# Shaping a nanobody against the bacterial S23 ribosomal protein

A methionine sits on a helix of the bacterial S23 ribosomal protein, its flexible, oily side chain surrounded by three residues of a designed nanobody. What should a binder offer this residue and its neighbours?

The target sequence is: MYKALRELRDFGFRDQITRSGLSIPSNIAEGMSRFSNKDKRHFLVIARGSCAELRTQVYIGIEIGYINEQQGRHWLQETRDISAMLHGLITTLNDEQNAAS

The starting nanobody is: EVQLVESGGGLVQPGGSLRLSCAASGRTIDDYIIGWYRQAPGKGRELVAGILGPESLKGYADSVKGRFTISRDNAKNTLYLQMNSLRPEDTAVYYCAFSDHIFTLLTGDYGSYWGQGTLVTVSS

Predicted structure:
């Protein structure tokens, strides 16, 4: 993403999409450092939201010609793969909460 | 360079069991999220199971909960998927992958973190 957008002169778009992309691993790492399942779930939910935001920004970037279509399709698929994993982890944390243990 | 090699697939009867292995090199498997995905013929790729970091938080797709168990052996740098009570709808090519696709997202090196897959067929 950084390398692909280096020459983009729309700095507002570049900054927003880069921030969304970096927020995903940052919030996953924050969740990994927490003791409680509630705190872990909180940060994983934030990461999932950032993943959805990134997906939308990539789609828009393709449509307006800022992002190469082939590269953008790969990024869209990666956001789907990451979202599915985050959903599975969040669901497991919810199930443990609901079991009242 | 990161390499992932899946193995353990095969033909099994409904109700049977298989254990899949994913041998990793170039990166430790407890470094981030690693997991299993699958793709059935004519369908999109879907999550099966994942495991997060050194704390080993596990996540499962609803369709496999209670039947599949993800685990890892950090000394062998190997990820496992124990599949029990297999059903015909579990038939697919199974892939392991690191879920922090951020390296591919940031560098454009897509596909470096996916193996070639191992076929599981559940059929009478």
């Amino acid at each position: 993403m950084y390398k692909a957008l280096r020459e983009l002169r729309d700095f507002g778009f570049r900054d927003q999409i880069t921030r969304s992309g970096l927020s995903i691993p940052s919030n996953i790492a924050e969740g990994m450092s927490r003791f409680s399942n509630k705190d872990k779930r909180h940060f994983l939910v934030i990461a999932r939201g950032s993943c959805a935001e990134l997906r939308t920004q990539v789609y828009i970037g393709i449509e307006i010609g800022y992002i190469n279509e082939q590269q953008g399709r790969h990024w869209l698929q990666e956001t789907r793969d990451i979202s599915a994993m985050l959903h599975g982890l969040i669901t497991t944390l919810n199930d443990e909460q609901n079991a009242a243990s | 360079e990161v390499q992932l090699v899946e193995s353990g697939g095969g033909l099994v009867q409904p109700g049977g069991s298989l254990r899949l292995s994913c041998a990793a090199s170039g990166r430790t498997i407890d470094d981030y999220i690693i997991g299993w995905y699958r793709q059935a013929p004519g369908k999109g790729r879907e999550l099966v199971a994942g495991i997060l970091g050194p704390e080993s938080l596990k996540g499962y797709a609803d369709s496999v909960k209670g039947r599949f168990t993800i685990s890892r052996d950090n000394a062998k740098n190997t990820l496992y998927l124990q599949m029990n009570s297999l059903r015909p709808e579990d038939t697919a090519v199974y892939y392991c992958a690191f879920s922090d696709h951020i390296f591919t997202l940031l560098t454009g090196d897509y596909g470096s973190y996916w193996g070639q897959g191992t076929l599981v067929t559940v059929s009478s």

All structures and outcomes here come from prediction, and real binding may differ. Residues are numbered sequentially along each chain, without an antibody numbering scheme.

At the start, the binder's Ile33, Tyr37 and Leu47 enclose that methionine, the target's Met85. CDR2 lies against target residues Met32, Leu89 and Leu93, while CDR3 reaches Met1, His74 and Glu78. Each mutant is built on the running best and compared with it.

## H101L

Q: If you try H101L in CDR3, what do you anticipate for binding?

A: A predicted improvement, and this mutant becomes the running best. The binder's His101 has no steady partner, whereas leucine packs against the target's Glu78 and Ile82. A nonpolar side chain probably suits Ile82 better, enough to outweigh the contacts lost by binder residues Leu105 and Leu106.

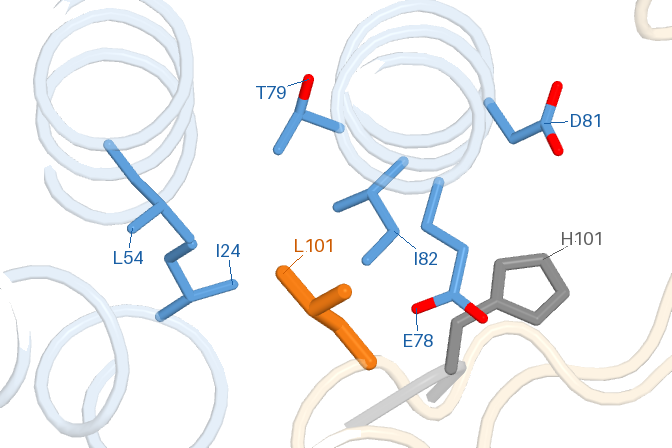
H101L near Ile24, Glu78 and Ile82, with the old side chain gray, the new one orange and target residues blue. In every panel, a dashed line is a polar contact in that particular model; the description keeps to bonds found in a majority of the models.

## S112T

Q: Suppose someone swaps in S112T in CDR3. Is that an upgrade?

A: No, a predicted downgrade. Serine has no consistent contact, and threonine only grazes the target's Glu78. The binder shifts, gaining some contacts but parting its Leu101 from Glu78. The extra methyl group may be awkward to accommodate.

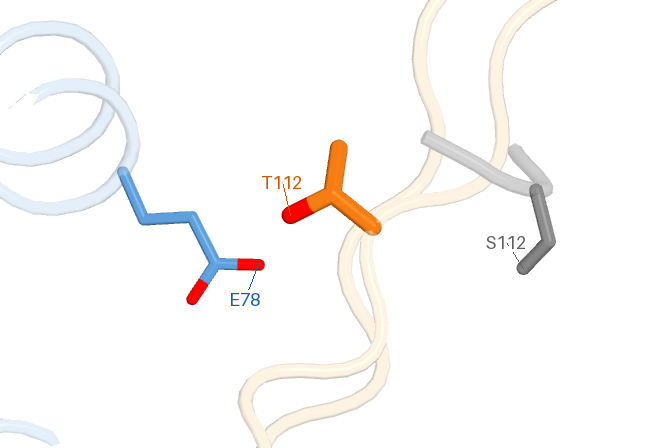
S112T beside the target's Glu78, with the old binder laid onto the new pose.

## G50S

Q: Does G50S in CDR2 help or hurt?

A: It hurts predicted binding. Glycine only brushes the target's Met85, while serine packs against it and hydrogen-bonds to its backbone. However, the binder's Leu57, Leu101 and Leu105 each lose a contact, so filling this space may disturb the fit elsewhere.

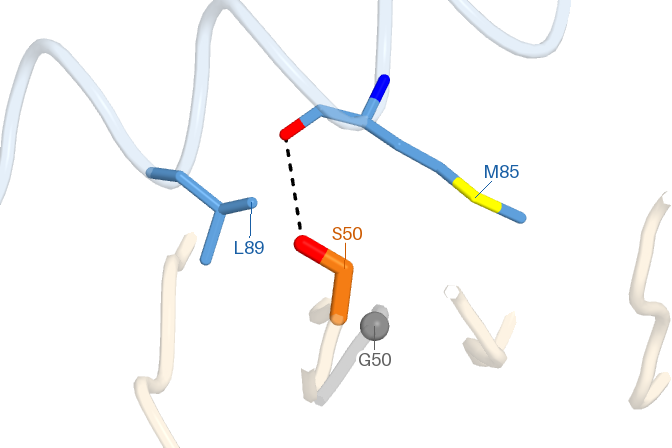
G50S beside the target's Met85 and Leu89.

## S99I/L105V

Q: Does S99I/L105V in CDR3 give the target a stronger partner than the running best?

A: Yes, a stronger one in the prediction, and both mutations are carried forward. Where serine made only glancing contact, Ile99 packs on the target's Ile82. Leu105 lay against the target's Met1, but Val105 forms backbone hydrogen bonds with Met1 and Tyr2 and packs against Tyr2, Gly21, Leu22 and Pro25. Both changes look chemically apt, though their shares of the gain cannot be separated.

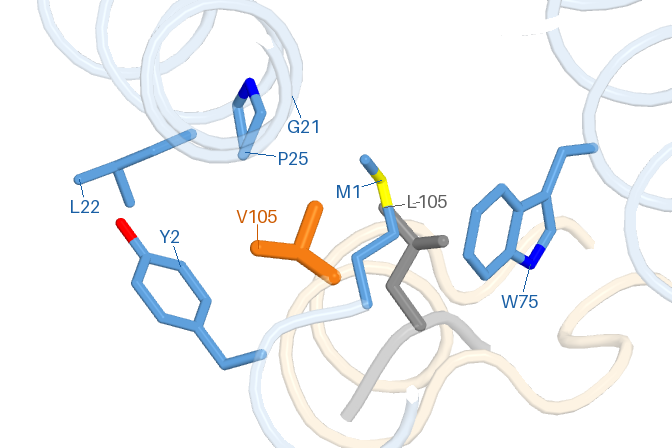
L105V among the target's Met1, Tyr2, Gly21, Leu22 and Pro25.

## G111A

Q: What happens to binding when CDR3 carries G111A?

A: It is predicted to deteriorate sharply. The backbone hydrogen bond from the binder's Gly111 to the target's Glu78 disappears, as does the one from neighbouring Ser112. Glycine permits backbone angles that other residues resist, and the loop may rely on that freedom.

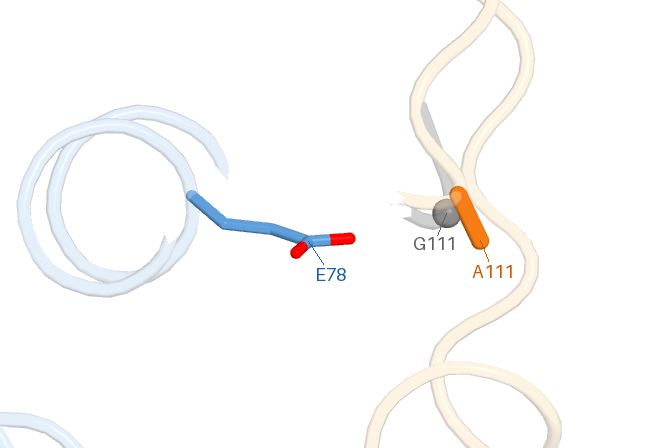
G111A beside the target's Glu78.

## L52F

Q: What would you expect from L52F in CDR2?

A: A steep predicted decline. Leucine touches the target's Ile28, Met32 and Leu89, while phenylalanine keeps only the first two. Both are hydrophobic, so shape is the likely problem: a flat ring may not settle where a branched chain does.

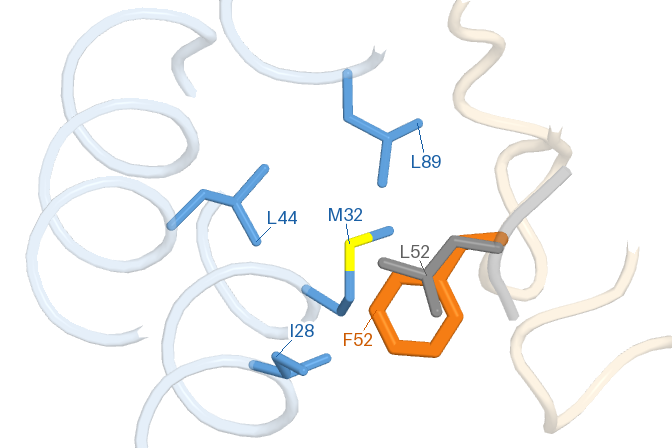
L52F among the target's Ile28, Met32, Leu44 and Leu89.

## G35V

Q: Would G35V in CDR1 be an upgrade?

A: No, a major predicted downgrade. The binder's Gly35 lies just within reach of the target's Met85, and with valine there the complex cannot be modelled reliably. Crowding of the methionine is plausible, but there are no dependable contacts to confirm it.

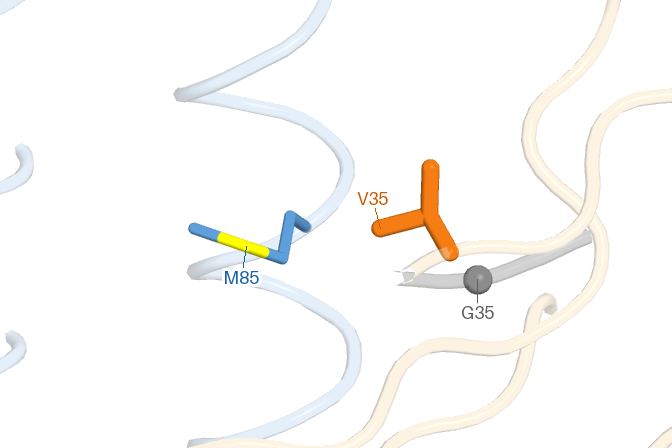
G35V beside the target's Met85.

## G111L

Q: Is G111L in CDR3 a help or a hindrance?

A: A serious hindrance to predicted binding. Leucine gives up glycine's hydrogen bond to the target's Glu78 and finds no lasting contact. The binder's Leu101, Val105 and Leu106 also lose contacts, suggesting that the disturbance spreads along the loop.

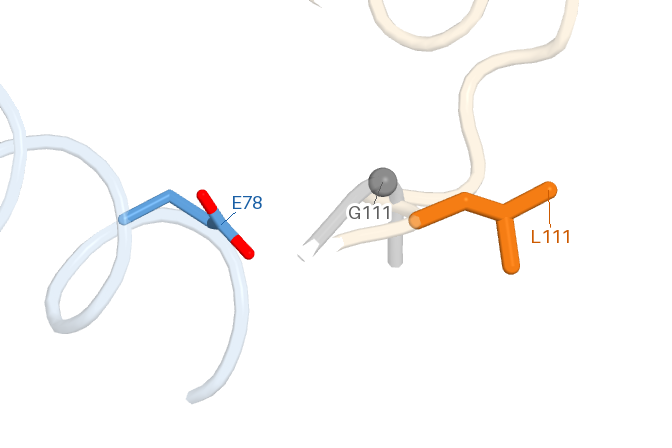
G111L near the target's Glu78.

## G108I

Q: Does G108I in CDR3 make a stronger partner?

A: No, it is predicted to make a weaker one. Glycine's backbone hydrogen-bonds to the target's Gln71 and Trp75. Isoleucine keeps the Gln71 bond and packs on Lys3 and Ala4, but the Trp75 bond goes, along with the backbone bond from the binder's Leu106 to Lys3. The new packing apparently does not repay those losses.

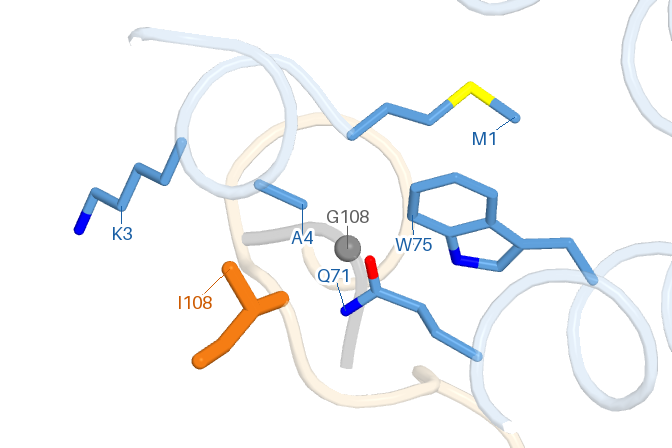
G108I among the target's Lys3, Ala4, Gln71 and Trp75.

## L106S

Q: How does binding respond to L106S in CDR3?

A: It is expected to stay about level, and the running best keeps leucine. Leu106 holds the target's Lys3 through a backbone hydrogen bond, while serine only skims it. The binder's Thr104 loses hydrogen bonds, Phe103 gains packing, and Leu101 trades the target's Ile24 for Ile28. These changes may roughly cancel.

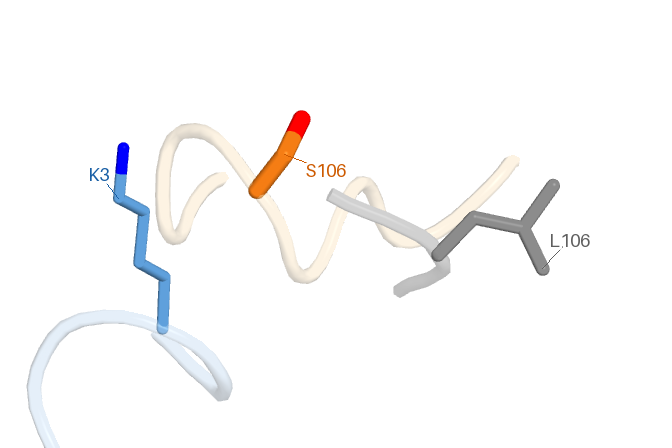
L106S beside the target's Lys3, with the old binder laid onto the new pose.

## I102G/T104L

Q: If you try I102G/T104L in CDR3, what do you anticipate?

A: A predicted decline. Gly102 loses isoleucine's faint contact with the target's Pro25. Leu104 packs on Pro25 but abandons threonine's hydrogen bonds to the target's Met1 and Glu78, and the binder's Val105 loses its backbone bonds too. Losing a hydroxyl beside a glutamate could be costly, though either mutation may be responsible.

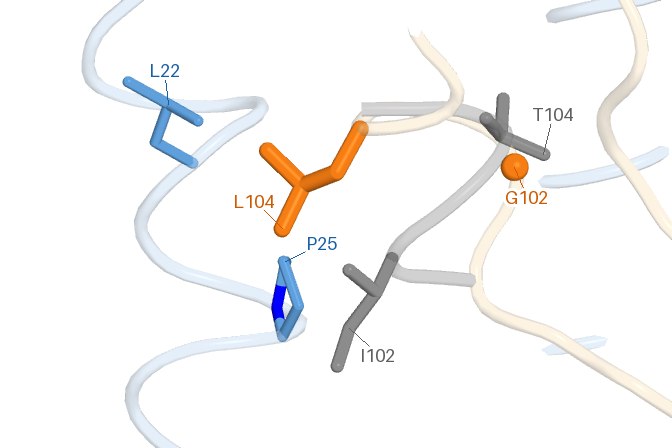
I102G/T104L near the target's Leu22 and Pro25, with the old binder laid onto the new pose.

## E55D/G59F

Q: Suppose CDR2 takes E55D/G59F. Is that an upgrade?

A: No, a large predicted downgrade. Asp55 preserves glutamate's salt bridge with the target's Lys40. Phe59 packs on the target's Met85, Gly88 and Leu89, where glycine made little contact, and the binder's Lys65 loses its hydrogen bond to Thr91. The ring may wedge the surfaces apart, but its effect is not isolated.

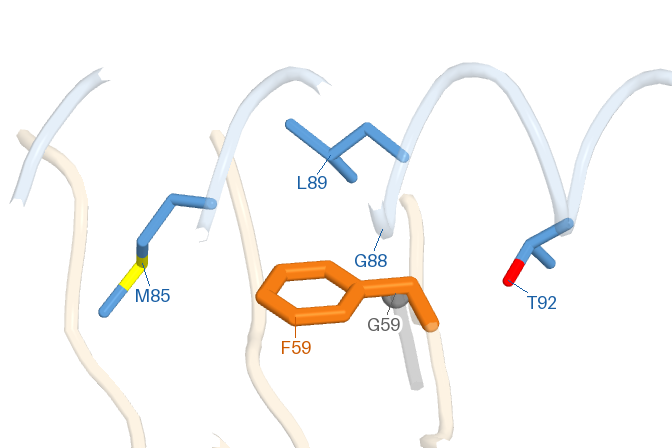
G59F against the target's Met85, Gly88, Leu89 and Thr92.

## I102F/G111I

Q: Does I102F/G111I in CDR3 help or hurt?

A: It hurts, according to the prediction. Phe102 loses isoleucine's light touch on the target's Pro25, and farther away the binder's Tyr60 and Lys65 lose hydrogen bonds. Ile111 retains the backbone bond to the target's Glu78, so keeping that bond does not guarantee a good outcome.

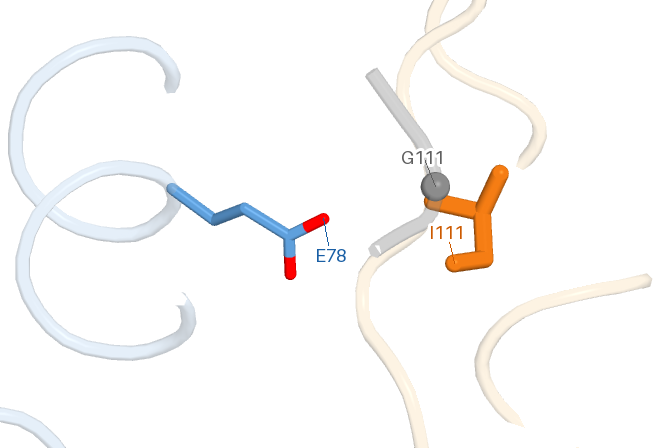
G111I beside the target's Glu78.

## G50V

Q: Does G50V in CDR2 give the target a stronger partner?

A: No, a weaker one in the model. Valine adds packing against the target's Met85 and Leu89, but the binder's Tyr60 and Lys65 lose their hydrogen bonds to Thr92 and Thr91, with only Lys58 picking one up. Since polar serine and nonpolar valine both fall short, space seems the likelier constraint.

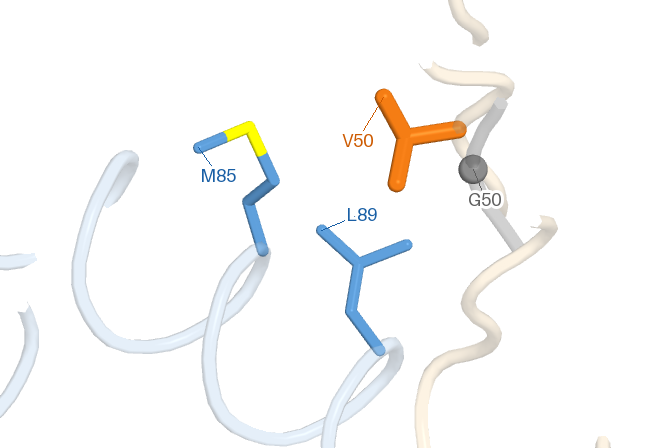
G50V against the target's Met85 and Leu89.

## G111K

Q: What happens when the binder carries G111K in CDR3?

A: Predicted binding deteriorates. Lysine might be expected to pair with the target's Glu78, yet it scarcely reaches it. Glycine's backbone bond is lost, as are the hydrogen bonds of the binder's Thr104. The penalties at position 111 do not track side-chain size, which points toward backbone shape.

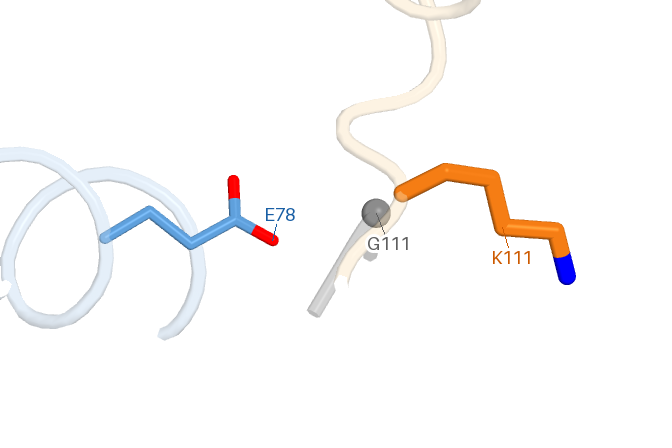
G111K beside the target's Glu78.

## K58N/G108Y

Q: What would you expect from K58N/G108Y, in CDR2 and CDR3 respectively?

A: A decline in predicted binding. Asn58, like lysine, only brushes the target's Leu89 and Thr92. Tyr108 exchanges glycine's hydrogen bonds to Gln71 and Trp75 for packing on the target's Thr18 and Leu22, and the binder's Ile99 leaves Ile82. This echoes G108I, although K58N may contribute.

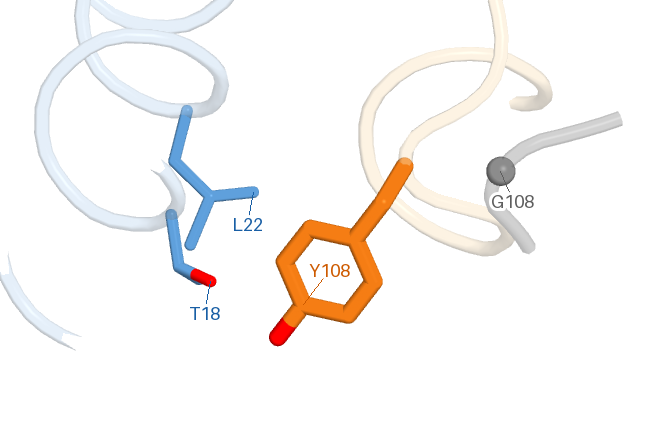
G108Y near the target's Thr18 and Leu22, with the old binder laid onto the new pose.

## L52R/V105I

Q: Would L52R/V105I, in CDR2 and CDR3 respectively, be an upgrade?

A: No, a severe predicted downgrade, with no trustworthy model of the complex. Arginine brings a charge to where leucine met the target's nonpolar Ile28, Met32 and Leu89. Isoleucine adds bulk where valine nestled against Gly21 and Pro25. Either could spoil the fit.

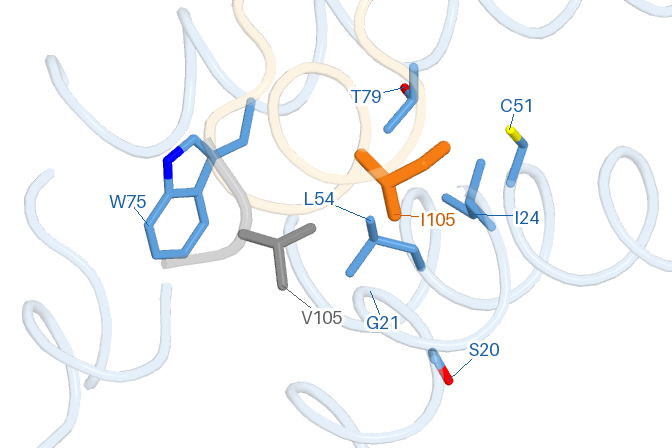
V105I near the target's Ser20, Gly21, Ile24 and Trp75, with the mutant laid onto the earlier design's pose.

## G59D/D109N

Q: Does G59D/D109N, in CDR2 and CDR3 respectively, help or hurt?

A: It hurts predicted binding greatly, and the binder's placement becomes uncertain. Gly59 lay close to the target's Gly88, Leu89 and Thr92, while Asp109 only grazed Gln71. As with phenylalanine, position 59 may lack room, and burying a charge would add to the cost. D109N cannot be ruled out, though.

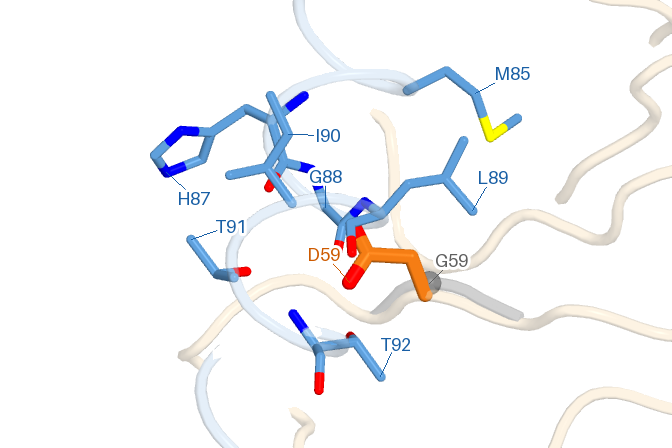
G59D near the target's Gly88, Leu89 and Thr92, with the mutant laid onto the earlier design's pose.

## I33M

Q: Does I33M in CDR1 make a stronger partner than the running best?

A: Yes, a stronger predicted partner, and the mutation is kept. Both side chains pack on the target's Met85, and the only other change is that the binder's Val105 leaves Leu22. Flexible methionine may fit more comfortably, but the contacts do not explain the gain.

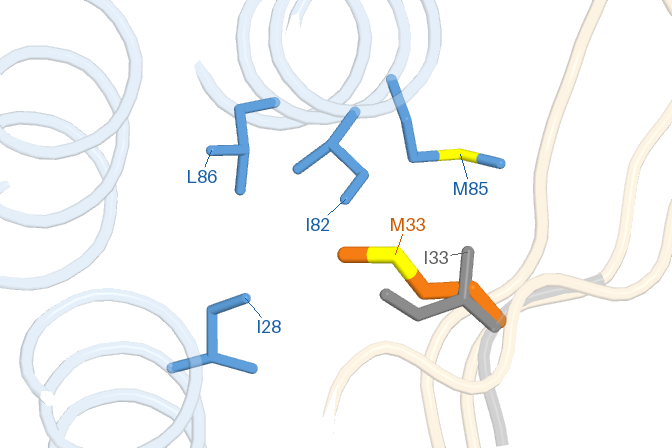
I33M among the target's Ile28, Ile82, Met85 and Leu86.

## What this target wants

The best design overall carries I33M/S99I/H101L/L105V. It is predicted to bind far better than the starting nanobody, with moderate confidence in the modelled interface.

Its sequence is: EVQLVESGGGLVQPGGSLRLSCAASGRTIDDYMIGWYRQAPGKGRELVAGILGPESLKGYADSVKGRFTISRDNAKNTLYLQMNSLRPEDTAVYYCAFIDLIFTVLTGDYGSYWGQGTLVTVSS

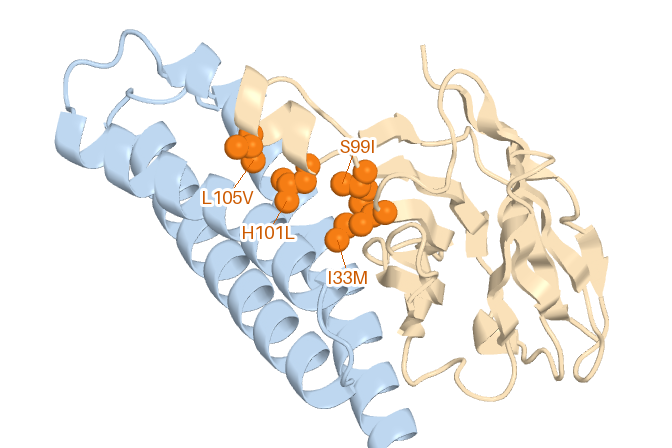
The final complex, with the target pale blue, the binder pale orange and side chains that differ from the start as orange spheres.

The predictions favor well-fitted hydrophobic side chains over the target's nonpolar surface. The binder's Met33, Tyr37 and Leu47 surround Met85, Leu52 and Leu57 cover Met32 and Leu89, and Ile99 and Leu101 meet Ile82. Compact Val105 sits against Gly21 and Pro25.

They also favor keeping the surrounding polar links. Binder residues 104 to 107 pair through their backbone with the target's first four residues, and Thr104, Gly111 and Ser112 hydrogen-bond to Glu78. The binder's Arg45 and Lys65 form salt bridges with the target's Asp81 and Asp95.

The predictions disfavor a ring at binder position 52, threonine at 112, and side chains in place of the glycines at 35, 50, 108 and 111. The same probably holds for Gly59, which is changed only in double mutants. On this target, a new contact is often predicted to cost more than it gains when it displaces a glycine.